The target is ureidoglycolate lyase.

Target sequence: MRTLTLEPLTAEAFAPWGDVVDAPAPGERPQLEASLAAIDGATAPVLAFNNVAPHALPFEATQMERHNRSSQCFIPLDVSRYVLMVALDVGGKPDMTRLRAFVARGDQAVNYHLGAWHHPMRVLDRPGRFAVLMWTTGRKPDDEEWADLTETVLLVG

Starting nanobody, numbered sequentially along the chain: EVQLVESGGGLVQPGGSLRLSCAASGFTSSHYSDAWFRQAPGKEREGVSGIDTSKDYIYYADSVKGRFTISSDNAKNTVYLQMNSLRPEDTAVYYCARDHSSSWAYVKEEDFDYWGKGTLVTVSS

A model of the two together, with the target as the first chain:
């Protein structure tokens, strides 16, 4: 088991895996147009409204997932804080030597780029609600690839 | 071989509480969503609540928000529905369902591959 300490989420640190949109200032209108992507028959847009049960820190991570055909945008609707864990790819698996973990504020949205390895969303403090935008093929199996981590990772605050 | 078995239904007075359980057996996938549906006499089956046990995503129908709570115990492979402040309109057969191709805790009947036989809940004085 190894320990990974959460860092504050910033767009610069998250850039290898996706985009971060901070709450815009008055007059600002950031857009993710080019980063919202779908390929290989993922033509059916899905706008889901998820309610995520809270977790306490520390918690264990044992698996990661990715979506090879679609970006996945998480927009907090009512969230205190949430946790992201990401890995770079090596040989079609999460690179255990380049794991990062972040704590995000509830006013930060994130967009995972195609194929970004990530742990399922975890929220802190209280249940969190998100709008989630991605594309599907409209057919099973879903565009969901899972990988077991080669060792358990303990996420700490 | 795979099986979902509901329990905990019964007769209860308005304002009362019941806890439904759904025990799953024979499933090998670790990535699934479980949901509760209900069908009242003369009505179409409707989604009540759902949970994606891998992602802890939770769904509640508007008619039950604040009164019903879904939870799971992964060690027992069991999902629960705590039903409080029950009303006569909650009278229905309640079904447990599982979608083992799982990305969503959204309860569309067509997304679920496996179903229990149901348990009757009657809310009447």
């Amino acid at each position: 088991m190894r320990t990974l300490t959460l860092e504050p989420l910033t767009a610069e640190a998250f850039a290898p895996w996706g985009d971060v949109v901070d709450a815009p200032a008055p007059g600002e209108r950031p857009q993710l147009e080019a980063s919202l992507a779908a390929i290989d028959g993922a033509t059916a847009p899905v706008l889901a409204f998820n309610n995520v049960a809270p977790h306490a820190l520390p918690f264990e991570a044992t698996q990661m997932e990715r979506h090879n055909r679609s970006s996945q945008c998480f927009i907090p609707l009512d969230v205190s804080r949430y946790v992201l864990m990401v890995a770079l790819d090596v040989g079609g698996k999460p690179d255990m030597t380049r794991l990062r973990a972040f704590v995000a504020r509830g006013d930060q949205a994130v967009n995972y780029h195609l194929g970004a390895w990530h742990h399922p969303m975890r929220v802190l403090d209280r249940p969190g609600r998100f709008a989630v935008l991605m594309w599907t093929t409209g057919r099973k199996p879903d565009d969901e690839e899972w990988a077991d981590l080669t060792e358990t990772v303990l996420l700490v605050g | 071989e795979v099986q979902l078995v509901e329990s905990g239904g019964g007769l209860v007075q308005p304002g009362g509480s019941l806890r439904l359980s759904c025990a799953a057996s024979g499933f090998t996938s670790s990535h699934y969503s479980d949901a509760w549906f209900r069908q009242a006499p003369g009505k179409e089956r409707e989604g009540v609540s759902g949970i994606d046990t891998s992602k802890d995503y939770i769904y509640y129908a508007d008619s039950v928000k604040g009164r019903f709570t879904i939870s799971s115990d992964n060690a027992k492979n069991t999902v629960y529905l705590q039903m409080n402040s029950l009303r006569p309109e909650d009278t229905a057969v309640y079904y447990c369902a599982r979608d083992h191709s799982s990305s969503w805790a959204y309860v569309k009947e067509e997304d679920f591959d496996y179903w229990g036989k149901g348990t009757l809940v009657t809310v009447s004085s």

All complexes described here are modeled, and every binding outcome is a prediction drawn from them rather than a measurement.

With p.Tyr57Ile, in CDR2, the binder's predicted hold on the target tightens. Tyrosine lies against target Asn50 and Val52, whereas isoleucine keeps only Asn50. In CDR3, binder Ser103 gains hydrogen bonds to target Asn50 and Gln72, while Ser101 leaves target Lys140. The smaller side chain may let CDR3 settle differently. This candidate becomes the incumbent.

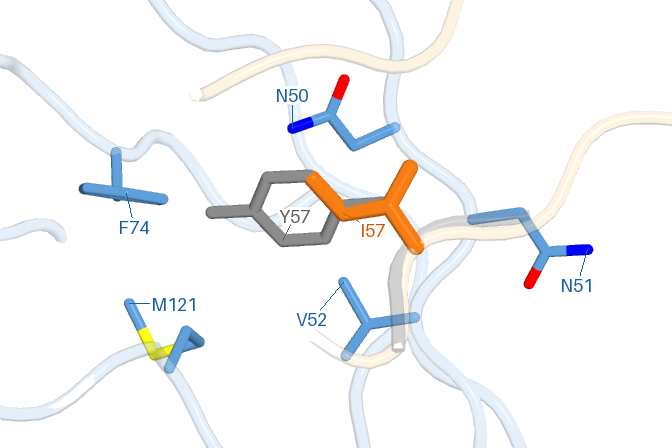
Binder p.Tyr57Ile near target Asn50 and Val52, with the old side chain gray, the new one orange and target residues blue. Only one of the repeated predictions is pictured each time, with dashes for its possible hydrogen bonds; some don't hold up in repeat predictions, and the text doesn't count them.

The p.Thr53Pro/p.Asp56Gly/p.Ile58Tyr variant's predicted affinity increases. Binder position 53 remains marginal to the interface. Gly56 gives up aspartate's hydrogen bond to target His55 and salt bridge to Arg122 but keeps the backbone bond to Ala53. Tyr58 retains the backbone bond to target Asn51 and adds packing across Asn51, Val52 and Ala53. That broader contact may outweigh the losses, though the mutations are not separated. All three enter the incumbent.

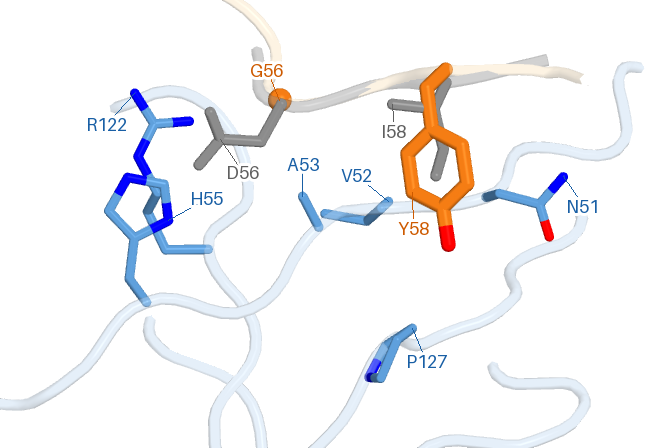
Binder p.Asp56Gly/p.Ile58Tyr near target Asn51, Val52, Ala53, His55 and Arg122.

Introduced into the binder, p.Tyr58Asp gives a severely compromised predicted affinity. Both the packing on target Asn51 through Ala53 and the backbone bond disappear, leaving only a glancing contact with Asn51. A short, charged side chain seems a poor substitute for a ring lying along this strand. The incumbent stays.

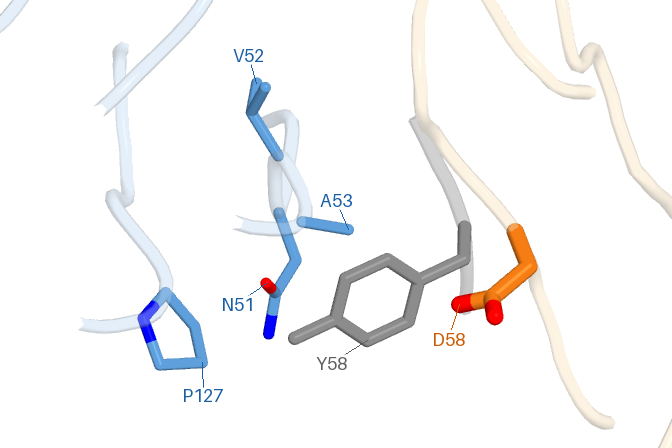
Binder p.Tyr58Asp near target Asn51, Val52 and Ala53.

With p.Tyr58Leu/p.Asp99Leu, the modeled hold loosens sharply. Leu58 preserves the backbone bond to target Asn51 but packs only against Ala53. In CDR3, Leu99 cannot reproduce aspartate's salt bridge with target Lys140 and scarcely reaches it. Either loss could explain the decline, and neither mutation is kept.

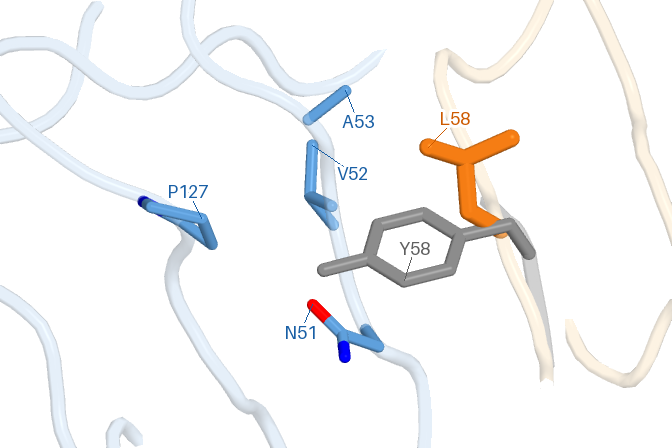
Binder p.Tyr58Leu near target Asn51, Val52 and Ala53.

The p.Gly56Phe variant's computed affinity decreases steeply. The backbone bond to target Ala53 survives, and the ring adds contacts with His119, Pro120 and Arg122, but binder Ser54 loses its backbone hydrogen bond to target Arg122. Bulk here may push the CDR2 turn out of place despite the added packing. Glycine stays.

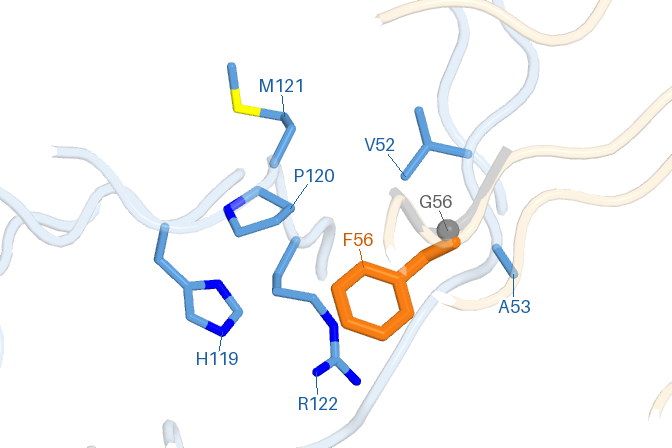
Binder p.Gly56Phe near target His119, Pro120 and Arg122.

Introduced together, p.Ser54Asp/p.Ser101Glu/p.Ser102Phe give a compromised predicted affinity. Asp54 keeps serine's contacts with target Arg122 and Trp146. The CDR3 serines had only grazed the target; now Glu101 bonds to the backbone of target Asp142 but sits near its negative charge, and Phe102 finds no stable partner. Binder Lys55 loses packing on target Glu65 and Trp146, and Ser103 its bond to Asn50. Repulsion may contribute, and the candidate is dropped.

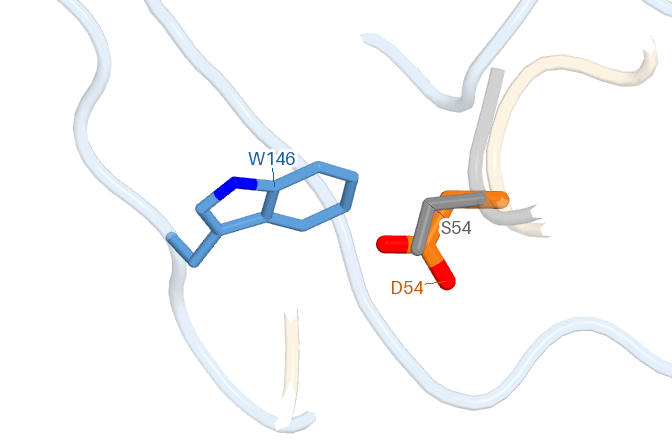
Binder p.Ser54Asp beside target Trp146.

With p.Ser54Gly/p.Tyr58Gln, the predicted hold loosens greatly. Gly54 keeps the backbone bond to target Arg122 but has no side chain to rest against Trp146. Gln58 retains none of tyrosine's contacts, and binder Ser103 loses its bonds to target Asn50 and Gln72. The damage at 58 resembles that with aspartate, although glycine may share responsibility. The incumbent stands.

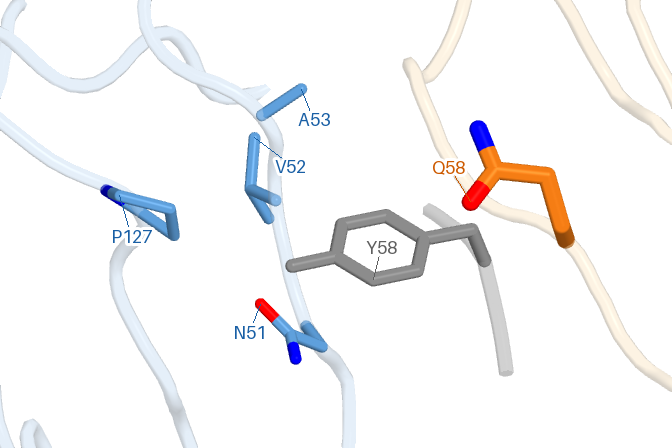
Binder p.Tyr58Gln near target Asn51, Val52 and Ala53.

The p.Tyr59Gln/p.Ala105Thr variant's modeled affinity decreases. Binder position 59 only brushes target Asn51 before and after, and position 105 loses a faint contact with Asn50. These small changes explain little, so the effect may be indirect: binder Lys55 again loses its packing, and Ser103 its bond to target Asn50. Both mutations are discarded.

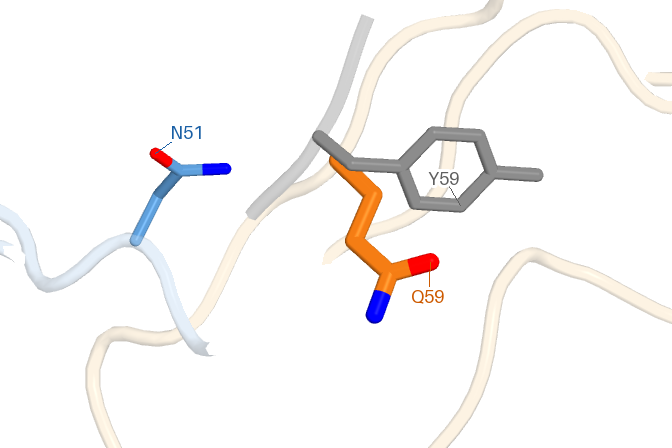
Binder p.Tyr59Gln beside target Asn51.

Introduced into CDR3, p.Ser103Asp/p.Trp104Tyr give an improved predicted affinity. Asp103 keeps the hydrogen bonds to target Asn50 and Gln72 and adds one to His67, despite the like charges of nearby Glu65 and Glu144. Tyr104 retains tryptophan's packing on target Val46 and Thr136, gives up Ala48 and Met134, and bonds to Asp142. Binder His100 gains contact with target Pro141, while Lys55 loses packing. The new polar bonds plausibly compensate, and this pair joins the incumbent.

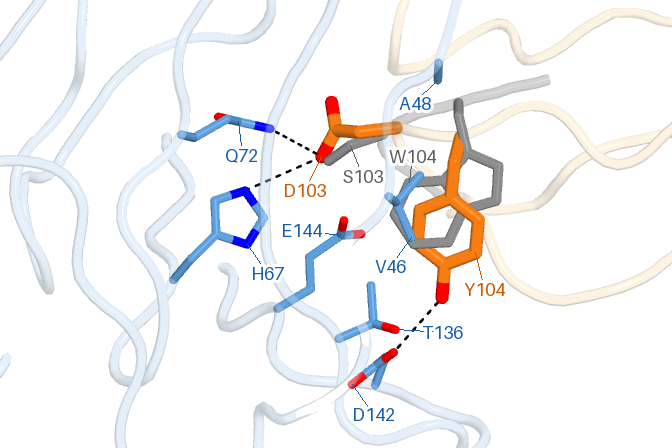
Binder p.Ser103Asp/p.Trp104Tyr near target Val46, His67, Gln72, Thr136 and Asp142.

With p.Asp99Tyr/p.Tyr104Phe/p.Tyr106Asp, the computed hold loosens. Tyr99 still rests against target Lys140 but forms no salt bridge. Phe104 regains target Ala48 and Met134 while lacking the hydroxyl that bonds to Asp142, and Asp106 loses a marginal contact with Lys140. The missing charge pair is a plausible cause, though it is not isolated. The incumbent remains.

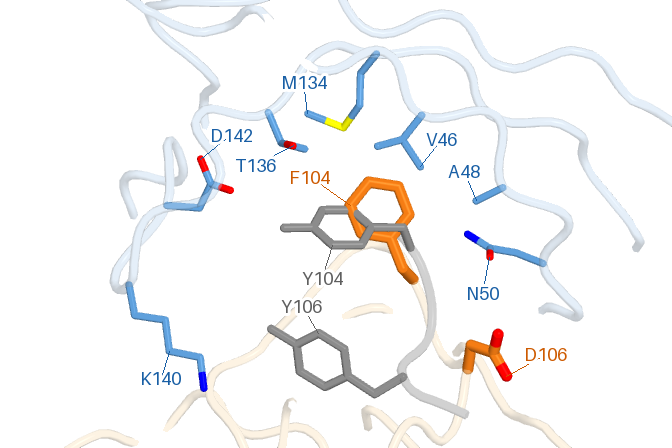
Binder p.Tyr104Phe/p.Tyr106Asp near target Val46, Ala48, Met134, Lys140 and Asp142.

The p.Asp103Trp variant's predicted affinity decreases. The backbone bond to target Asn50 persists, but the side-chain bonds to His67 and Gln72 vanish. Removing the charge near target Glu65 and Glu144 is not enough to compensate, suggesting that this site prefers a compact hydrogen-bonding group. Aspartate stays.

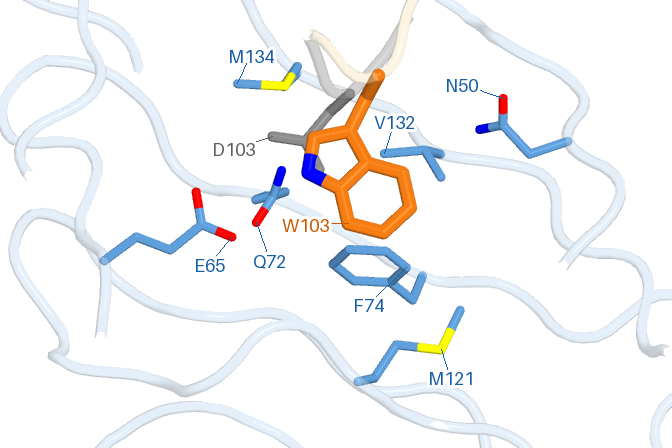
Binder p.Asp103Trp near target Asn50, Glu65 and Gln72.

Introduced together, p.Gly56Arg/p.Asp103Glu give a drastically compromised predicted affinity. The binder cannot be placed reliably, so the fate of its bonds to target Ala53, Asn50, His67 and Gln72 is unknown. Arginine might crowd the CDR2 turn, as phenylalanine seems to, and glutamate might be too long for its site. Neither is retained.

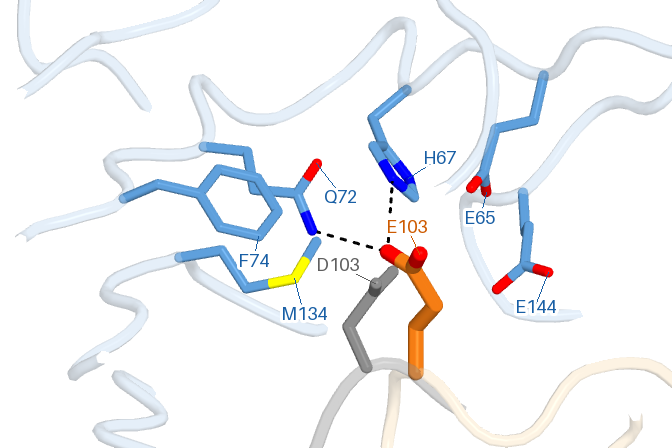
Binder p.Asp103Glu near target Glu65, His67, Gln72 and Glu144.

With p.Tyr104Arg, the predicted hold is essentially unchanged. Arginine keeps contact with target Val46 but loses Thr136 and the hydrogen bond to Asp142, with no salt bridge in its place. Tyrosine's additional contacts therefore appear dispensable. With no clear gain, the incumbent stays.

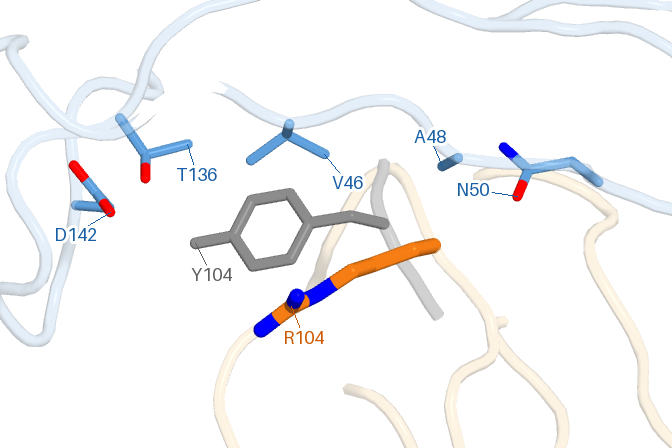
Binder p.Tyr104Arg near target Val46, Thr136 and Asp142.

The p.Ile57Ser/p.Tyr58Trp/p.Asp103Thr variant's modeled affinity falls sharply. Ser57 loses the packing on target Asn50. Trp58 covers the same target residues as tyrosine and reaches Pro127, yet lacks the backbone bond to Asn51. Thr103 makes only faint contacts in place of aspartate's hydrogen bonds. Both loops seem to lose anchorage, which a larger ring does not offset, and the candidate is set aside.

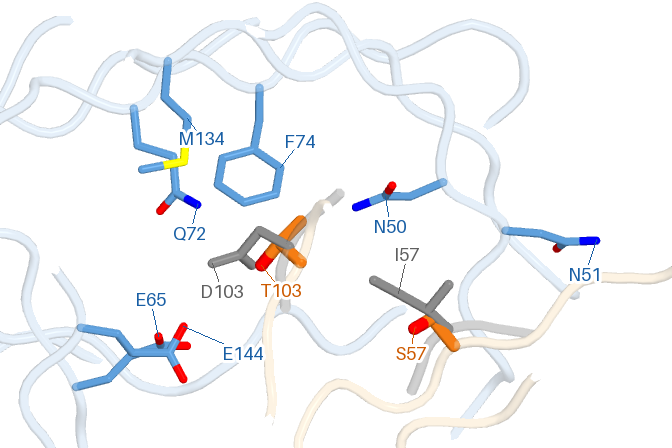
Binder p.Ile57Ser/p.Asp103Thr near target Asn50, Asn51 and Gln72.

Introduced into the binder, p.Tyr104Asn leaves predicted affinity roughly conserved. Like arginine, asparagine retains only the contact with target Val46, losing Thr136 and Asp142. Tolerance of such different side chains hints that the earlier CDR3 gain owes more to Asp103, although that mutation is never introduced alone. Tyrosine remains.

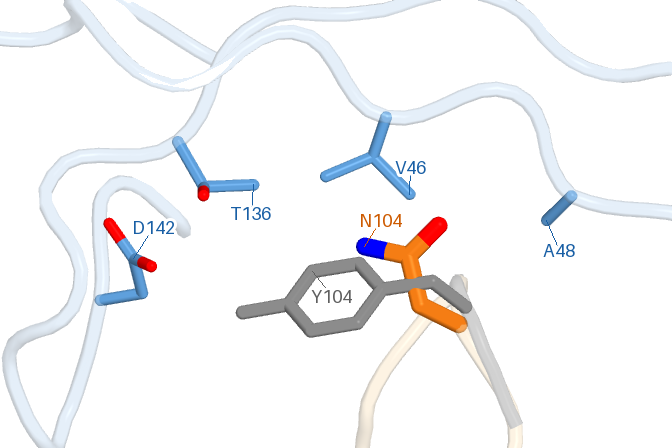
Binder p.Tyr104Asn near target Val46, Thr136 and Asp142.

With p.Ser30Tyr/p.Ser54Trp/p.Asp103Thr, the computed hold loosens. In CDR1, Tyr30 loses serine's slight contact with target Gln63. Trp54 keeps the backbone bond to target Arg122 but trades Trp146 for Gln63. Thr103 here preserves the bonds to target Asn50 and Gln72 and touches Val132, but misses His67. Losing His67 or Trp146 could account for the decline, and the incumbent is retained.

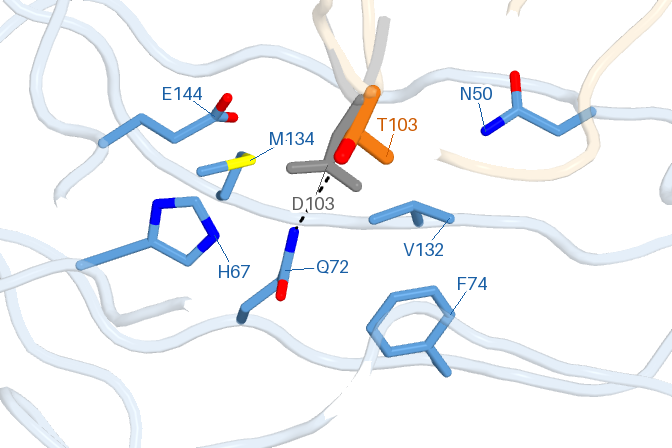
Binder p.Asp103Thr near target Asn50, His67, Gln72 and Val132.

The best design overall carries p.Thr53Pro/p.Asp56Gly/p.Tyr57Ile/p.Ile58Tyr/p.Ser103Asp/p.Trp104Tyr. It is predicted to bind far better than the starting nanobody, and its interface is modeled with confidence.

Final sequence: EVQLVESGGGLVQPGGSLRLSCAASGFTSSHYSDAWFRQAPGKEREGVSGIDPSKGIYYYADSVKGRFTISSDNAKNTVYLQMNSLRPEDTAVYYCARDHSSDYAYVKEEDFDYWGKGTLVTVSS

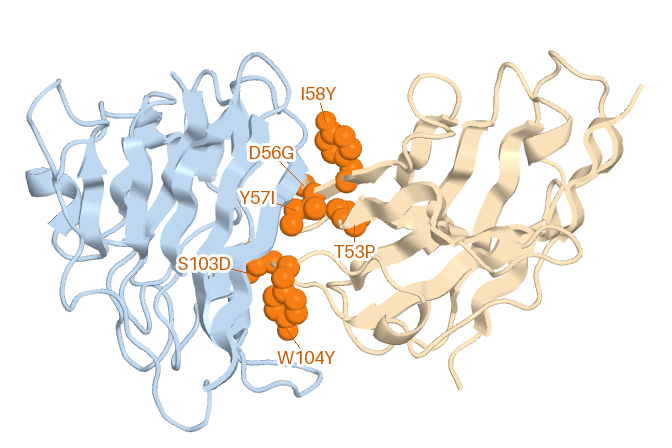
The final complex, with the target pale blue, the binder pale orange and side chains that differ from the start shown as orange spheres.

The predictions favor a CDR2 that bonds backbone to backbone with target Asn51 and Ala53. In the binder, that goes with glycine at 56, isoleucine at 57 against target Asn50, and tyrosine at 58 lying along the strand. Nearby, binder Ser54 and His31 rest on target Trp146, and positively charged Lys55 pairs with target Glu65 and Glu144.

In CDR3, they favor a short hydrogen-bond acceptor at 103, best of those tried an aspartate reaching target His67 and Gln72, and acidic residues at 99 and 113 to meet target Lys140. Binder position 104 accepts varied side chains, all of which touch target Val46. The models argue against bulk at 56 or 103, against a short, charged residue at 58 and, less conclusively, against other replacements of Tyr58 or removal of the charge at 99. Added packing does not appear to repay the loss of a backbone hydrogen bond.